# A helical minibinder against a Rhodobacterales holin

A single tryptophan stood out in the binding site on this holin from Rhodobacterales, set in a long, largely hydrophobic helical surface with charged residues along its edges. The binder was an 84-residue minibinder that laid two helices against it. All structures and effects on binding described here came from computational prediction, and none was measured.

Target sequence, possibly one domain of the protein: MFDKPITYYIALGTGALIVVDRHKGKPFRSRALIAAISAGIGHSTAPDIAAYLGRSETLAVMIMTALGYLIMDGLWALFSDREWLKEFIRAKIGGGK

Starting binder: PSKEEKLKIIINILKNLKSGSKTALKFLKKAEKKEAEKEDELDEDDEYFKELIPEQIKKHKAPIIILEDLIEIYEEKLEEVKSN

The two are predicted to dock like this:
Amino acid sequence: MFDKPITYYIALGTGALIVVDRHKGKPFRSRALIAAISAGIGHSTAPDIAAYLGRSETLAVMIMTALGYLIMDGLWALFSDREWLKEFIRAKIGGGK
Amino acid sequence: PSKEEKLKIIINILKNLKSGSKTALKFLKKAEKKEAEKEDELDEDDEYFKELIPEQIKKHKAPIIILEDLIEIYEEKLEEVKSN
């Protein structure tokens, strides 16, 4: 059974529809796959995002579902600069040697 | 929140992104298997979908590696903060 309020699942669905709309011009099966991937990311990250932002899980799941695929695509693009990224993060958090 | 608490939240976010990427790979591999079992004639949408799956598998493997790197860096910093 569902363990979240219905408004949470409405928000997740809204985020998924945003993903579908942003991928117009692709076949529906392809848009659905991308949206499903993004929804999985949104659902798995929502509690921690809500805690970090001081906002509801309902808002967090909508935001993260809408952005989830884009975030993963960006991480893929950053893979070619993997060593630079590691050095940048170390310097940013002040733990560099 | 304290610096220690902020670091713990960031690490949890990164771990959940990694977990989400692994779940996406499971879903993509199931979709790949289902498409490989098709023996019907393929239309334009079927061909696009078959090409999309390998691309998406590749796009979710590399982020796992980056996320593992970032988790290591942030856990290292967390231990430093806890020791001070």

Each candidate was made by substituting residues in the template, the best binder design up to that point, and was compared with it.

## Along the binder's second helix

The first candidate carried D69E. The binder's D69 formed a salt bridge with target R82 and lay against K86. Predicted binding was reduced, and the model could not place the binder with confidence. Since the charge was conserved, the extra methylene may have put the carboxylate out of register with these basic residues.

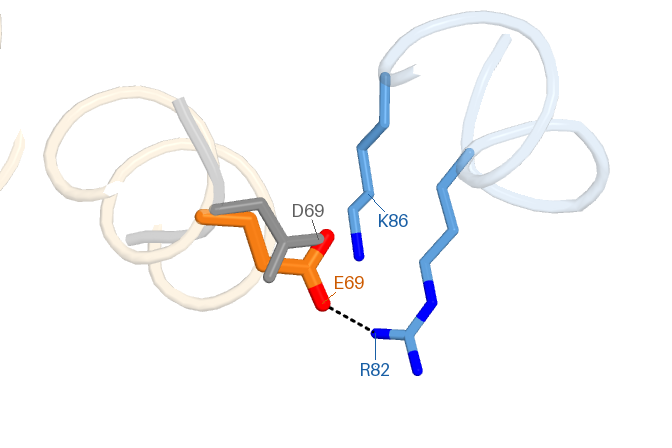
D69E near target R82 and K86, with the old side chain in gray, the new one in orange and target residues in blue. These views use one predicted model apiece and draw its polar contacts as dashes; only those that persist from model to model count as bonds in the text.

Next came L52F, at a leucine that touched only target S30. It was predicted to bind better and became the template. The phenylalanine kept S30 and reached target K26, L33 and I34, so the larger ring probably covered hydrophobic surface that leucine had left open.

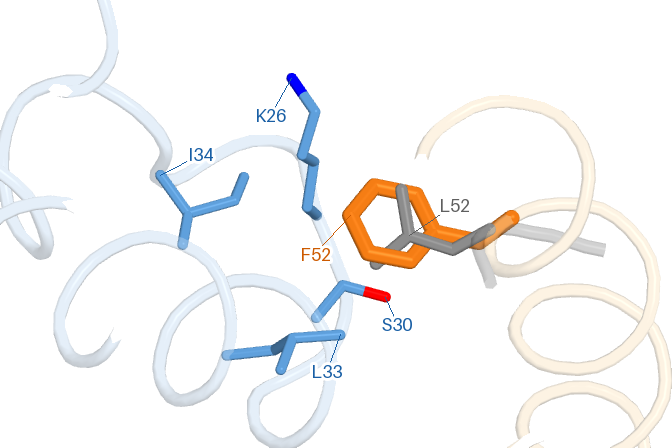
L52F with target K26, S30, L33 and I34.

L28M/D45G/L67R replaced residues resting on target L33, P27 and L75, respectively. This candidate scored far below the template, with no reliable binding mode. A charged arginine facing L75 was a plausible cause, but the substitutions were not tested separately.

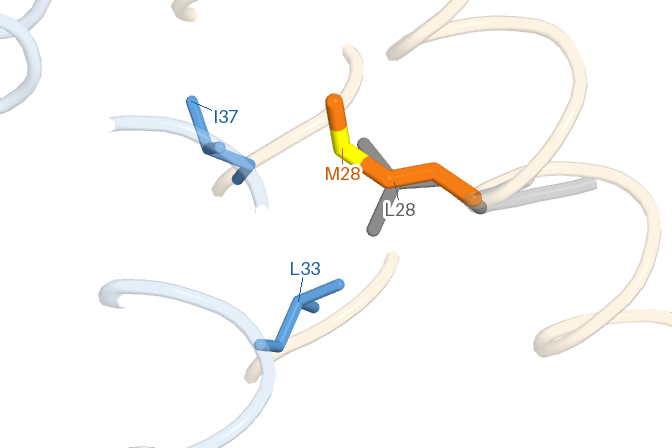
L28M with target L33 and I37.

In H60L/Y74L, the histidine had packed against target I37 and M72, and the tyrosine against I89 and I93. Predicted binding was essentially unchanged, so the template stayed. The leucines retained M72 and I93, respectively, which suggested that smaller hydrophobic side chains could do much of the same work.

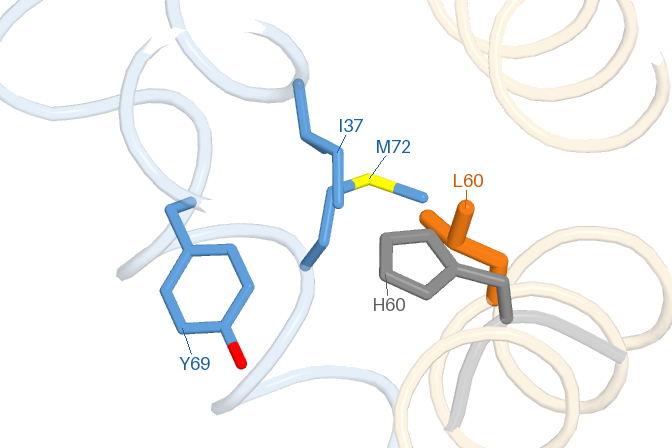
H60L with target I37, Y69 and M72.

P63W changed a proline nestled among target M72, L75 and the site's tryptophan, W76. It was predicted to destabilize the complex severely, and no confident arrangement emerged. The compact proline probably let the binder's helix approach closely, leaving no room for an indole.

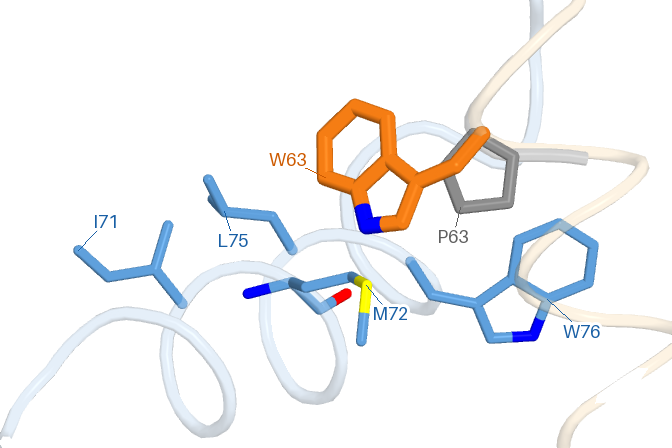
P63W with target I71, M72, L75 and W76.

F52H/I73E altered both the phenylalanine on the target's K26–I34 patch and an isoleucine lying against target K86 and R90. The result was expected to be a much weaker binder, and its placement was uncertain. Glutamate might seem suited to basic neighbors, but isoleucine probably used their aliphatic stems. Either substitution could have cost hydrophobic packing.

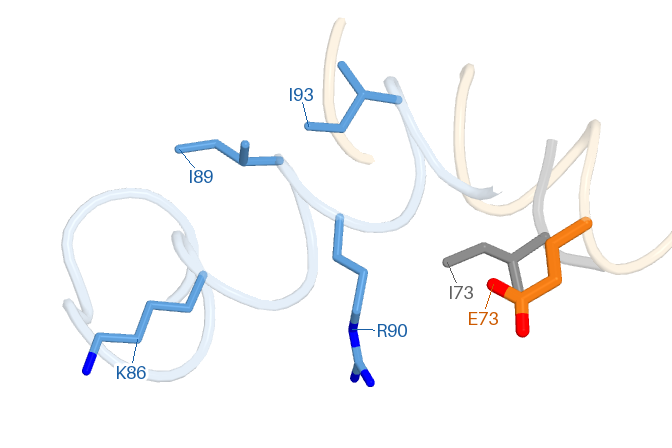
I73E with target K86, I89, R90 and I93.

## The first helix and the target's G40–Y52 stretch

I13L exchanged isomers at a position touching target D48 and I49. Predicted binding improved, and the substitution was carried forward. Leucine kept both neighbors and added target T45. Its branching farther from the backbone may have fitted this surface better, and leucine also favors helices more than isoleucine does.

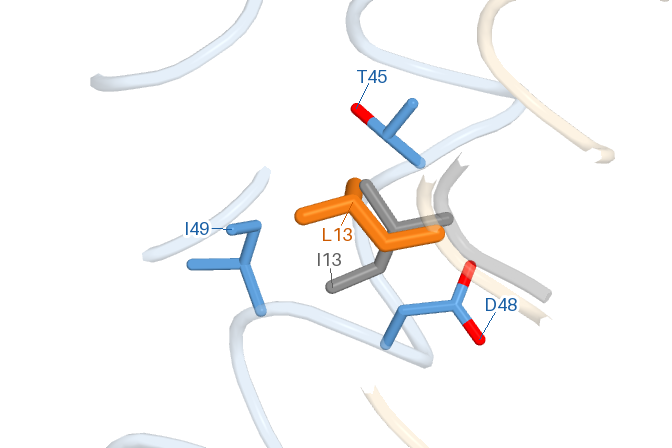
I13L with target T45, D48 and I49.

N12S/G20S involved residues that only grazed the target, N12 at D48 and G20 at S44. The pair was predicted to stabilize the complex and entered the template. Binder S12 hydrogen-bonded to target D48, while S20 hydrogen-bonded to target S44 and packed against I41. Short hydroxyl side chains appeared to suit this closely approached polar strip, though neither could be credited alone.

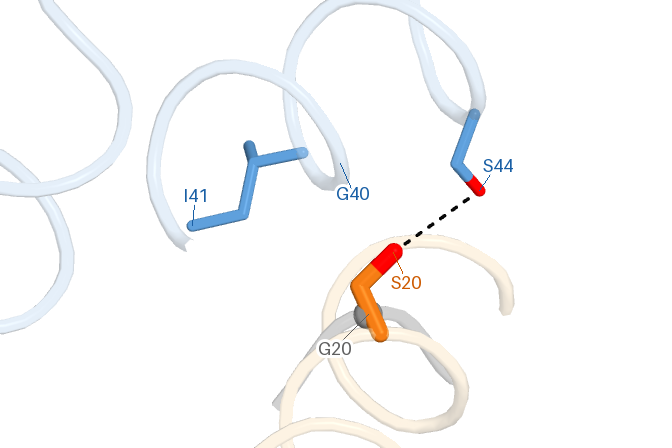
G20S with target G40, I41 and S44.

I9V shortened a side chain that spanned target D48, A51 and Y52. It scored below the template. Valine reached only Y52, and the binder's K6 and I10 lost contact with that ring, so removing one methyl group seemed to loosen this end of the helix.

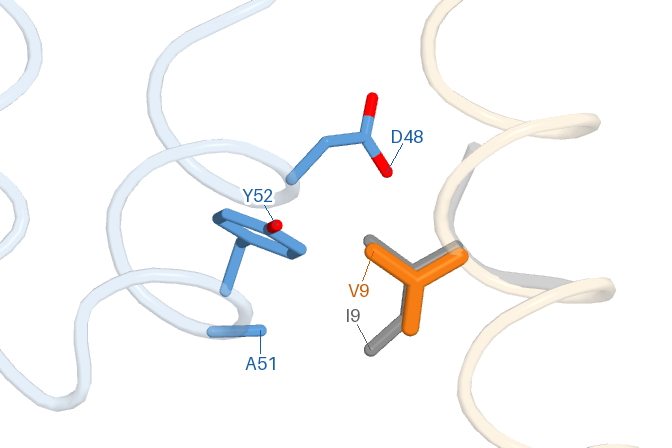
I9V with target D48, A51 and Y52.

## Contacts spread between target R29 and I93

In F49N/K58I/K77E, the phenylalanine had covered target R29, S30 and L33, K58 had leaned on target W76, and K77 had packed against target I93 and hydrogen-bonded to its backbone. The candidate was predicted to bind worse. I58 and E77 kept their packing partners, although E77 lacked the hydrogen bond, and N49 made only a hydrogen bond to S30. Loss of the aromatic ring was a likely, but unisolated, cause.

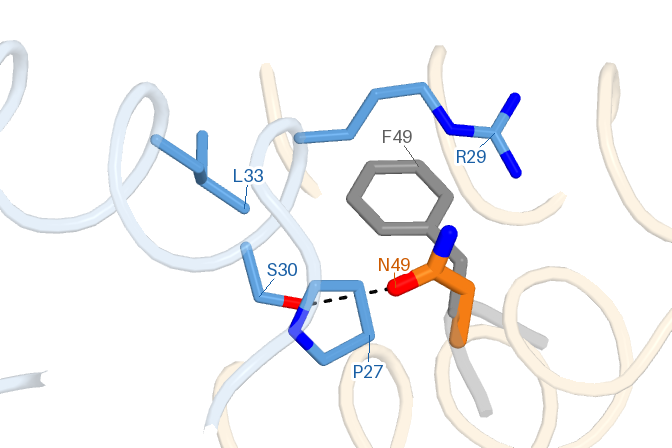
F49N with target P27, R29, S30 and L33.

Y74Q replaced the tyrosine on target I89 and I93. Predicted binding was sharply reduced. Glutamine made no persistent contact, and nearby binder L70 and I73 came away from target I89 and K86, respectively. Given that leucine had been tolerated here alongside H60L, the position seemed to need hydrophobicity more than a ring.

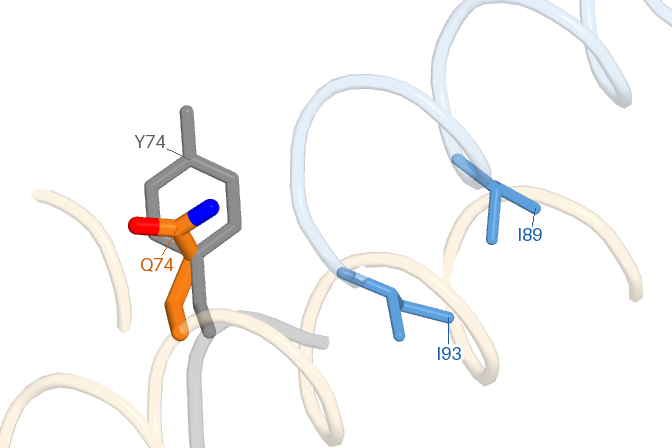
Y74Q with target I89 and I93.

F27L/Q56E/A62G changed a phenylalanine with no steady partner, a glutamine that packed on and hydrogen-bonded to target Y69, and an alanine against target W76 and F79. It scored about level with the template and was not kept. L27 picked up target L33, E56 preserved the Y69 interactions, and G62 scarcely reached the aromatic pair. The effects may have been small or may have canceled.

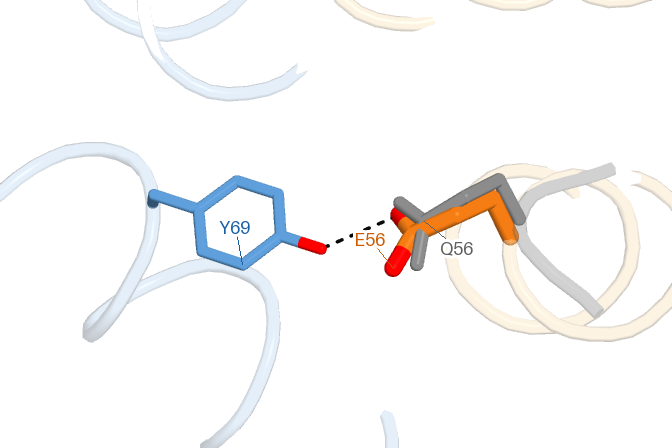
Q56E with target Y69.

## Aliphatic side chains on both helices

L13K put a lysine where leucine had contacted target T45, D48 and I49. This was expected to be a far weaker binder, and the model found no dependable placement. D48 offered a possible salt bridge, but the position probably needed the branched hydrocarbon that both isoleucine and leucine had supplied.

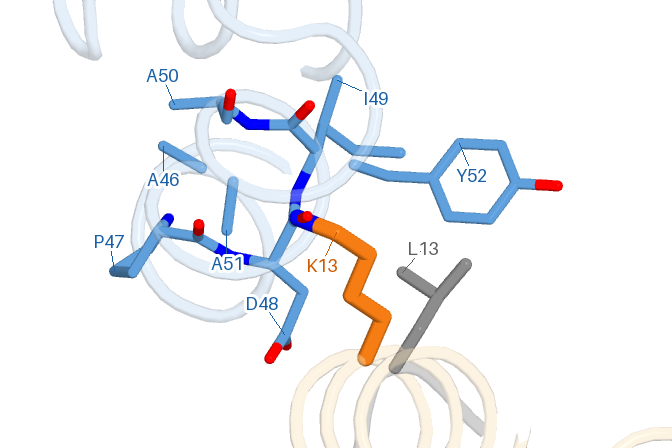
L13K laid onto the earlier design's pose, with target residues A46 through Y52.

L70W enlarged a residue that touched target I89. Predicted binding hardly moved, and the leucine was retained. The indole reached target L75 and L85 as well as I89, so there was apparently room for it. The contacts did not explain why the added coverage brought no gain.

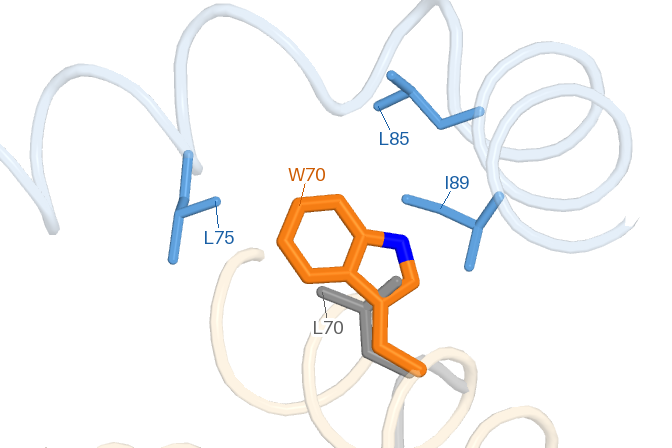
L70W with target L75, L85 and I89.

A62G/I66L/K77E combined changes at the alanine on target W76 and F79, an isoleucine on target L75 and F79, and the lysine at target I93. It scored above the template and replaced it. L66 kept its partners and extended to target L78, R82 and L85. G62 made only glancing contact, and E77 still lay on I93, whose backbone now hydrogen-bonded to binder K3 instead. The broader packing of L66 was an attractive explanation, but the other substitutions had appeared only in combinations, so the credit could not be divided.

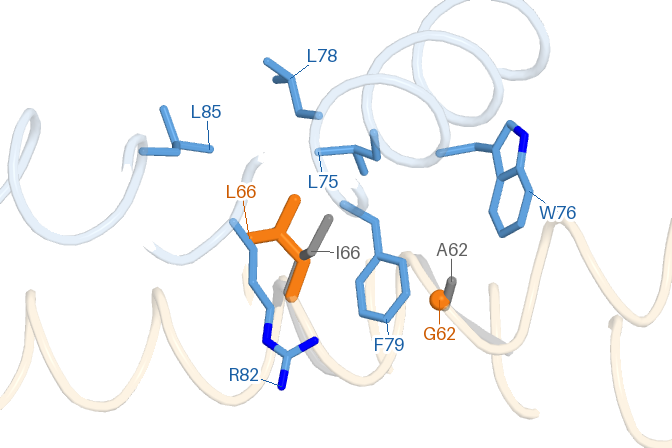
I66L and A62G with target L75, W76, L78, F79, R82 and L85.

## The connecting loop and the helix that follows

D40G changed a loop residue with no lasting target contact. Predicted binding was about the same, and the template was kept. Glycine made no contact either, as suited a position away from the interface.

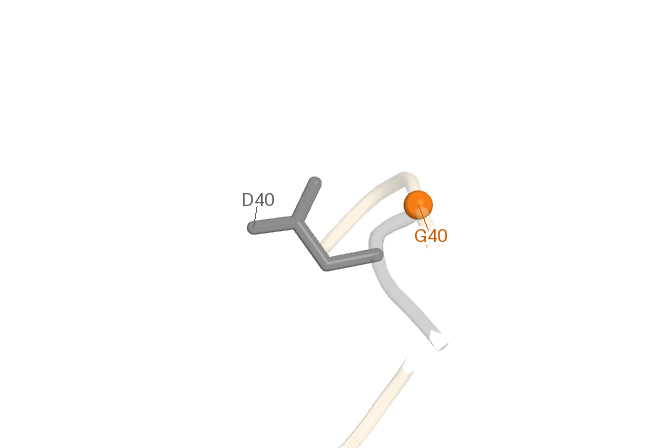
D40G, with no target residue close enough to be drawn.

Q56E was then tried alone, at the glutamine paired with target Y69. It was predicted to bind about as well as the template and was not adopted. Glutamate kept both the packing and the hydrogen bond, probably because either side chain could accept a bond from the tyrosine hydroxyl.

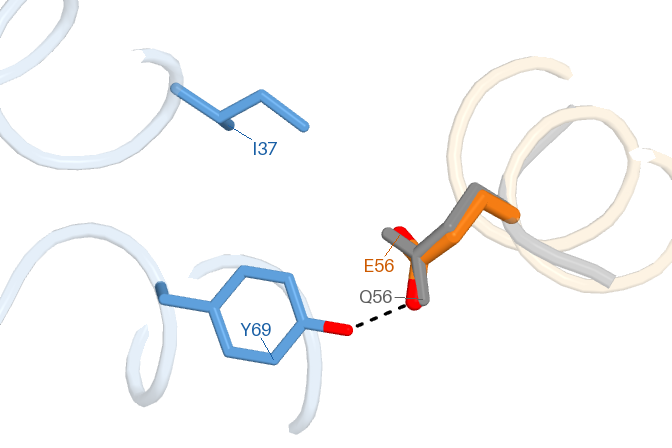
Q56E with target I37 and Y69.

F49N/L67F replaced the ring on target R29, S30 and L33 and the leucine on target L75. The pair was predicted to destabilize the complex greatly. N49 again made only a hydrogen bond to S30, and F67 stayed on L75, while binder L17 and S20 lost their packing on target I41. Both candidates containing F49N had fared poorly, which cast suspicion on it, but crowding by F67 could also have contributed.

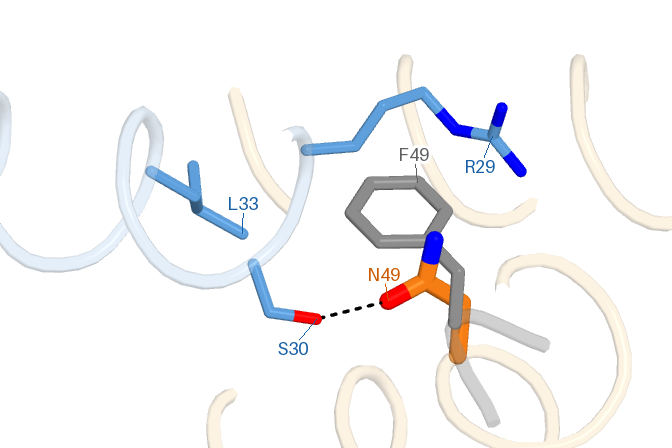
F49N with target R29, S30 and L33.

## What this target wants

The best design overall carried N12S/I13L/G20S/L52F/A62G/I66L/K77E. It scored far above the starting binder, and its interface was predicted with confidence.

Final binder: PSKEEKLKIIISLLKNLKSSSKTALKFLKKAEKKEAEKEDELDEDDEYFKEFIPEQIKKHKGPIILLEDLIEIYEEELEEVKSN

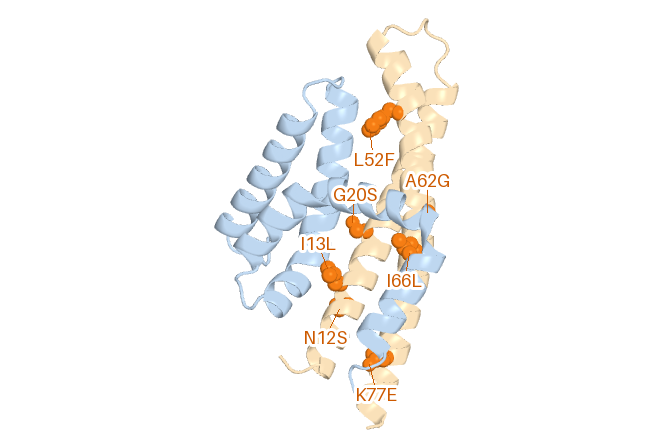
The final complex, with the target in pale blue, the binder in pale orange and side chains that differ from the start as orange spheres.

The predictions favored well-fitted hydrophobic packing along both binder helices. On the first, they preferred isoleucine over valine at position 9, against target A51 and Y52, and leucine at 13, against target T45 and I49. Serines at binder positions 12 and 20, favored as a pair, ended up hydrogen-bonded to target D48 and the backbone of G40 and I41.

On the second helix, the models favored phenylalanine at 52, and probably at 49, over the target's S30–L33 patch. They also favored keeping the compact proline at 63 beside target W76, and a hydrophobic residue at 74 against target I93. Leucine at 66, across the target's L75–L85 surface, was part of a favorable combination. Acidic binder residues paired with basic ones along the target's edge, and aspartate was preferred to glutamate at 69, facing target R82 and K86. Binder positions 40, 56 and 70 tolerated the changes tried.

The predictions argued most clearly against tryptophan at binder position 63 and against polar or charged replacements at hydrophobic contacts such as 13 and 74, even where the target offered a nearby opposite charge, as it did at 13.